# Engineering a nanobody against RNA pyrophosphohydrolase

The target is bacterial RNA pyrophosphohydrolase, and its site centres on β-strands bordered by loops and helices. All structures and binding effects here are computed, so they are plausible estimates rather than measurements.

Target: MMKFRPNVAAVILNQHGDKILMFHRVDGRRKGWQFPQGGVDPGETEEQAILRELNEEIGTNNVKILKQSSKRTRYQFPKAVLKRMQQKNRWRKYWGQEQRWFLIQLNQGTETLSLSNKGHKQEFDRFKWMRPKVGLRKVVRFKRKAYRKGLKRLGVI

Starting nanobody: EVQLVESGGGLVQPGGSLRLSCTTSTSIFSLNVLGWYRQAPGKQRELVASILDDGLLVYADSMKGRFTISRDNARNTVFLEMNNLTTEDTAVYYCNAIRLRRGGRLEDYWGQGTQVTVSS

The site offers hydrophobic L66 between positively charged K64 and K67, with Q68 and E47 nearby. Each variant mutates the best nanobody so far, called the incumbent, in its binding loops (CDR1 to CDR3).

## 1. I to M at position 98, L to E at position 100

In CDR3, I98 rests against target K64 and L66, and L100 against L66. These mutations are expected to weaken the complex greatly. No reliable pose emerges, perhaps because charged glutamate suits the leucine surface poorly.

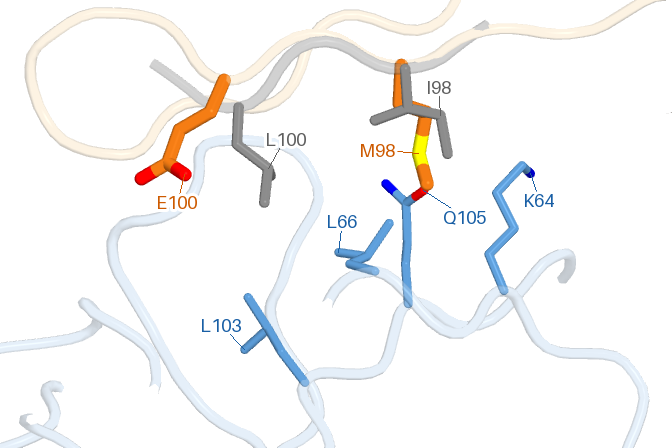
I to M at position 98 and L to E at position 100 are overlaid on the earlier pose (old side chains gray, new orange), with target K64 and L66 in blue. Throughout, dashed lines are the polar contacts of just the one model drawn; some don't hold up in repeat predictions, and the text doesn't count them.

## 2. L to S at position 52, L to W at position 57

In CDR2, L52 contacts target L66 and K67, while L57 grazes target E47. Following these mutations, the modelled complex shows severely impaired binding. Its geometry is uncertain; serine may be too small and polar to replace leucine.

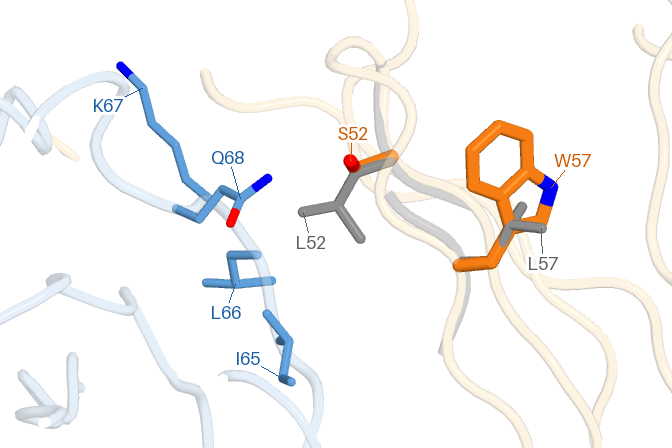
The mutations to S52 and W57 are overlaid on the earlier pose near target L66 and K67.

## 3. L to N at positions 56 and 57

CDR2's L56 lies against target E47 and Q68, and L57 brushes E47. The prediction is sharply reduced binding, with no dependable pose. Even polar target residues have nonpolar stems, which leucine probably covers better than asparagine.

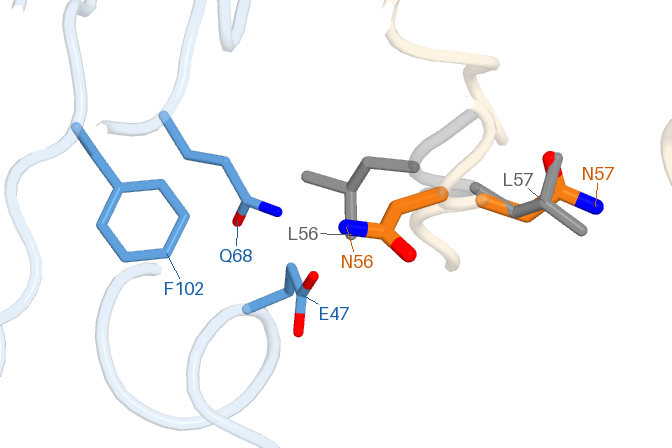
The mutations to N56 and N57 appear with target E47, Q68 and F102.

## 4. F to L at position 29, L to I at position 106

CDR1's F29 has no stable target contact; CDR3's L106 meets target L66 and Q105. The pair is expected to strengthen the complex and is carried forward.

L29 also lacks steady contacts. I106 keeps both partners, adds target L13 and forms a backbone-to-backbone hydrogen bond with target Q15. Isoleucine's branching may position the backbone favorably, although neither mutation is tested alone.

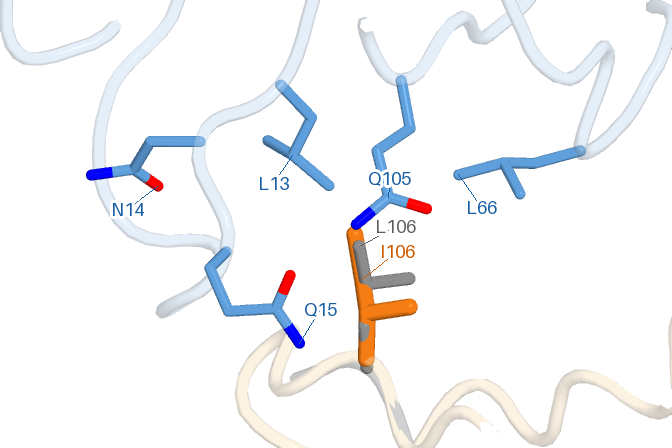
L to I at position 106 appears with target L13, Q15, L66 and Q105.

## 5. L to I at position 52, D to G at position 108

Binder L52 touches target L66 and K67; CDR3's D108 forms a salt bridge with target K64. After mutation, predicted binding is greatly impaired and the pose unresolved. Altered branching, lost charge or a looser loop could each contribute.

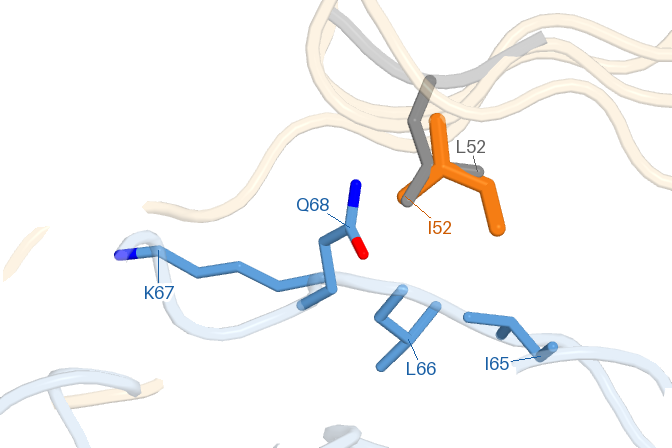
L to I at position 52 is overlaid on the earlier pose beside target L66 and K67.

## 6. I to H at position 98, I to R at position 106

Binder I98 contacts target K64 and L66, while I106 engages target L13, Q15, L66 and Q105. The computed result is much weaker binding.

H98 keeps its partners. R106 touches Q15 and hydrogen-bonds to Q105, but loses both leucines and the backbone bond. The polar contacts apparently cannot repay that loss.

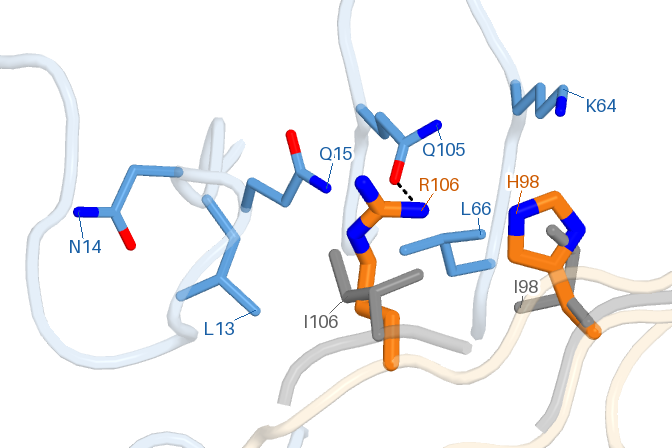
The mutations to H98 and R106 appear with target Q15, K64, L66 and Q105.

## 7. D to E at position 54, I to L at position 106

CDR2's D54 hydrogen-bonds to target Q68, and binder I106 holds the backbone bond to target Q15. These mutations are expected to weaken the complex substantially. No trustworthy pose results. Glutamate may overreach Q68, and restoring leucine may undo the backbone fit.

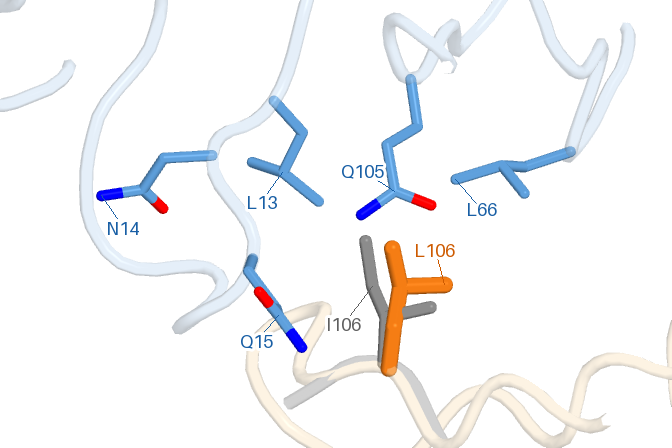
I to L at position 106 appears with target L13, Q15 and L66.

## 8. L to Q at position 52, L to F at position 57

Binder L52 covers target L66 and K67; L57 skims target E47. Following mutation, the modelled complex binds far less well.

The pose shifts. Q52 keeps K67 and bonds to target Q68's backbone but leaves L66, while F57 has no steady partner. New contacts, including a salt bridge from binder D53 to K67, seemingly cannot offset those lost by binder V33, D54 and V58.

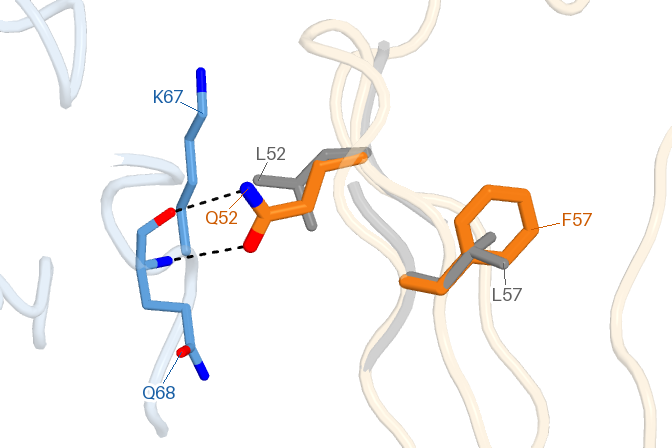
The mutations to Q52 and F57 appear with target K67 and Q68, the old binder overlaid on the new pose.

## 9. D to S at position 54, L to V at position 100

Binder D54 touches and hydrogen-bonds to target Q68; L100 meets target L66. The prediction is reduced binding.

S54 retains the bond and V100 the contact, but binder L52, V58 and I98 lose target L66, I65 and K64, respectively. The shorter side chains may subtly change how the loops sit.

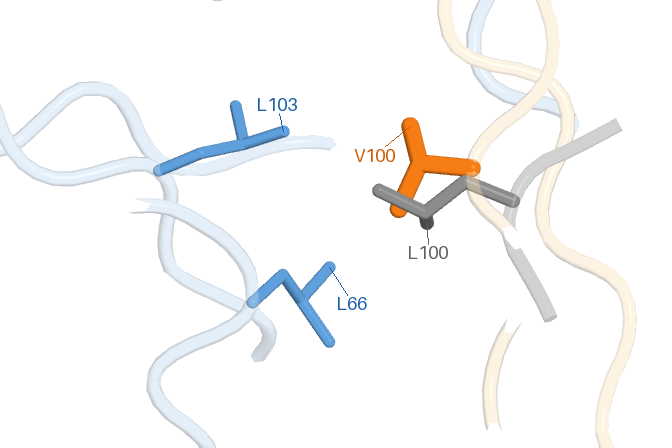
L to V at position 100 appears with target L66 and L103.

## 10. L to V at position 56, G to A at position 104

Binder L56 contacts target E47 and Q68; CDR3's G104 grazes target L13 and Q15 to G17. The pair is expected to weaken the complex markedly.

V56 keeps its partners, and A104 only brushes target L13, G17 and G155. Binder V58 gains E47, while L52 loses target L66. These modest changes do not readily explain so large a decline.

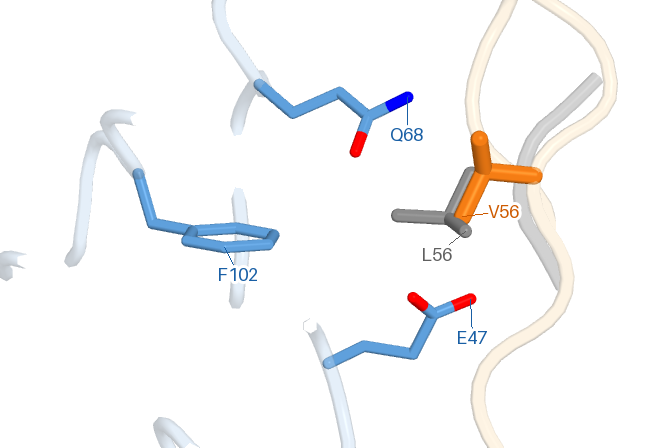
L to V at position 56 appears with target E47 and Q68.

## 11. V to Y at position 33, L to I at position 100

CDR1's V33 and CDR3's L100 both touch target L66. Following these mutations, the complex shows improved predicted binding, and the variant becomes the incumbent.

Y33 spans target K64, I65 and L66, while I100 keeps L66. Binder L52 gains I65 as V58 loses it, I106 leaves L66, and D108's salt bridge disappears. Tyrosine's broad ring plausibly compensates by covering more strand, though the gain belongs to the pair.

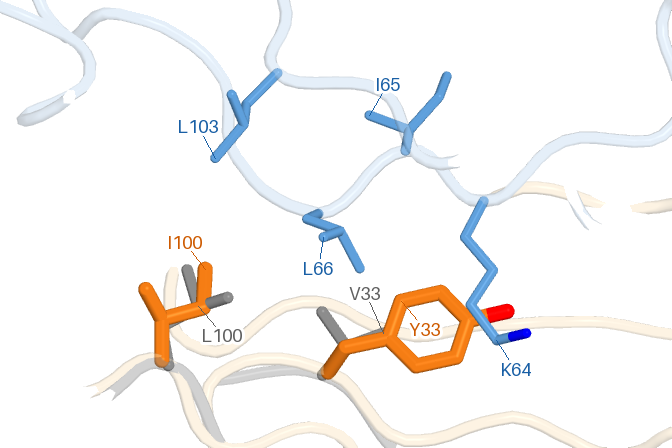
The mutations to Y33 and I100 appear with target K64, I65 and L66.

## 12. Y to R at position 33, I to G at position 100

Binder Y33 covers target K64 to L66, and I100 adjoins L66. The computed result is far poorer binding, without a credible pose. Arginine may repel the target's lysines, while glycine offers no side chain for packing.

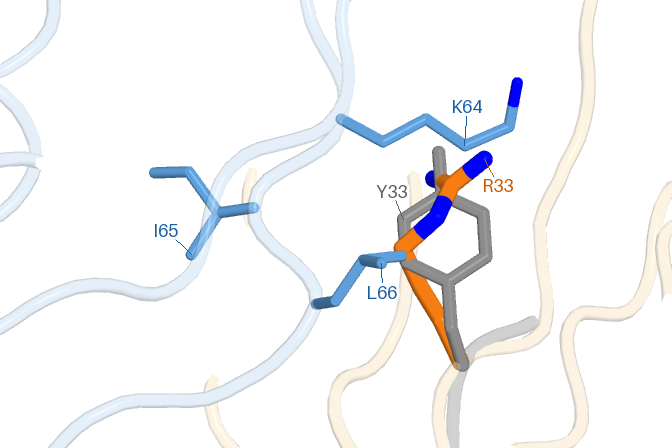
Y to R at position 33 is overlaid on the earlier pose beside target K64, I65 and L66.

## 13. L to Q at position 56, G to Y at position 104

Binder L56 meets target E47 and Q68; G104 skims target L13, H16 and G17. These mutations are expected to weaken the complex severely. Placement becomes uncertain: glutamine may sacrifice nonpolar packing, or tyrosine's rigid ring may fit poorly.

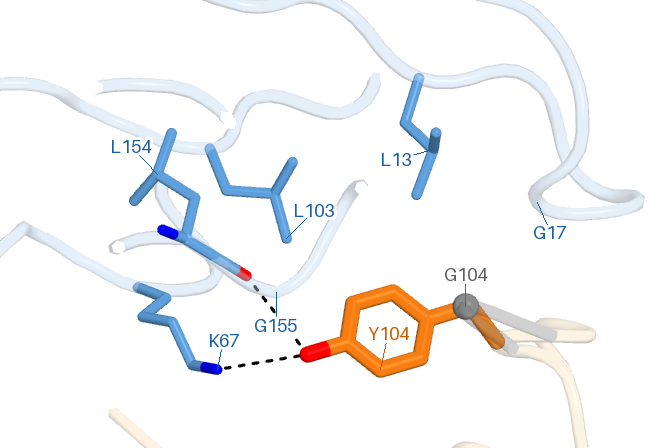
G to Y at position 104 appears with target L13, G17 and G155.

## 14. L to S at position 52, V to Y at position 58

In CDR2, L52 now spans target I65 to K67, while V58 brushes target E47, L51 and I65. After mutation, modelled binding is heavily impaired and no clear pose remains. Serine probably strips away packing, and tyrosine may add crowding.

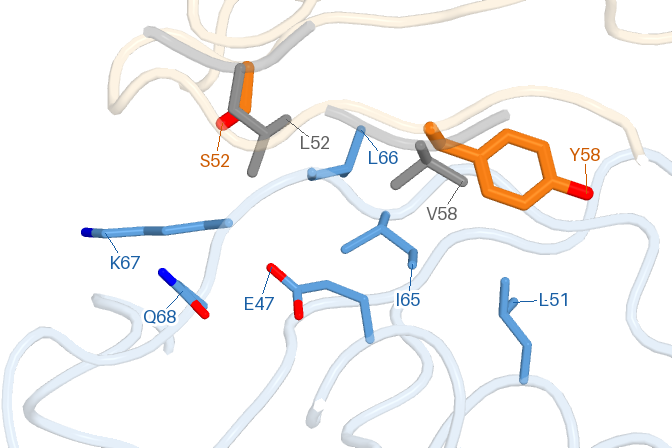
The mutations to S52 and Y58 appear with target E47, I65, L66 and K67.

## 15. N to F at position 32, I to W at position 98

CDR1's N32 grazes target L66; binder I98 rests on target K64 and L66. The prediction is greatly reduced binding, with no reliable geometry. The large rings may overcrowd an already covered surface.

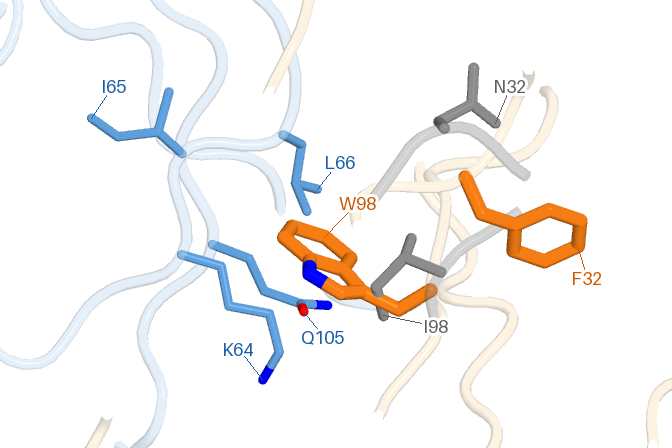
The mutations to F32 and W98 are overlaid on the earlier pose near target K64 and L66.

## 16. R to G at position 101, G to M at position 104

In CDR3, R101 lacks a steady partner, and G104 lightly touches target L13, H16 and G17. The pair is expected to strengthen the complex and is retained.

M104 nestles against target L13, G17, G155 and V156. G101 makes no stable contact, and binder I100 loses target L66. Flexible methionine may fit this nonpolar patch better than alanine or tyrosine, although G101 could also help the loop adjust.

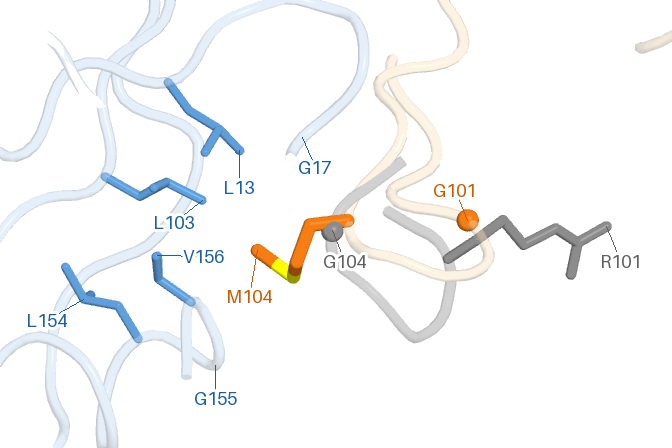
The mutations to G101 and M104 appear with target L13, G17, G155 and V156.

## What the predictions favor

Variant 16 is the overall best, with far better predicted binding than the start. It carries the new residues L29, Y33, I100, G101, M104 and I106.

Final nanobody: EVQLVESGGGLVQPGGSLRLSCTTSTSILSLNYLGWYRQAPGKQRELVASILDDGLLVYADSMKGRFTISRDNARNTVFLEMNNLTTEDTAVYYCNAIRIGRGMRIEDYWGQGTQVTVSS

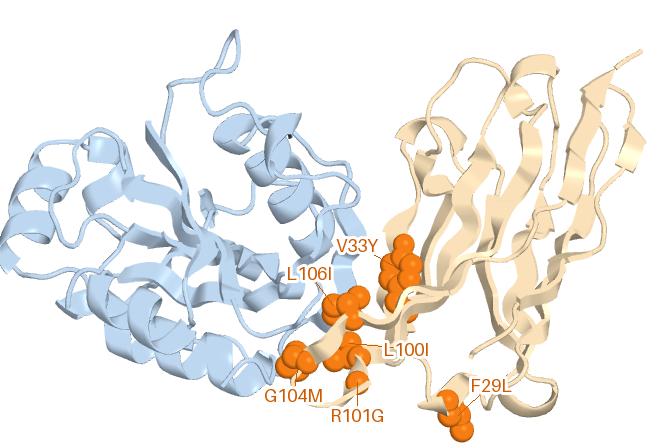
The final complex shows the target in pale blue, the binder in pale orange and its mutated side chains as orange spheres.

The final interface is confidently modelled. The predictions favor covering the target's K64 to K67 strand with an aromatic residue at binder position 33, leucine at 52 and isoleucine at 98. Hydrogen bonds join framework Y37 to target K64 and binder D54 to target Q68, while binder L56 covers target E47 and Q68. Around target L13, they favor a flexible hydrophobic side chain at binder position 104 and isoleucine at 106, whose backbone bonds to target Q15.

Because the mutations come in pairs, individual preferences remain inferences. With that caution, the predictions argue against replacing binder L52 or L56, placing charge at 33, 100 or 106, or crowding 32 and 98 with large rings.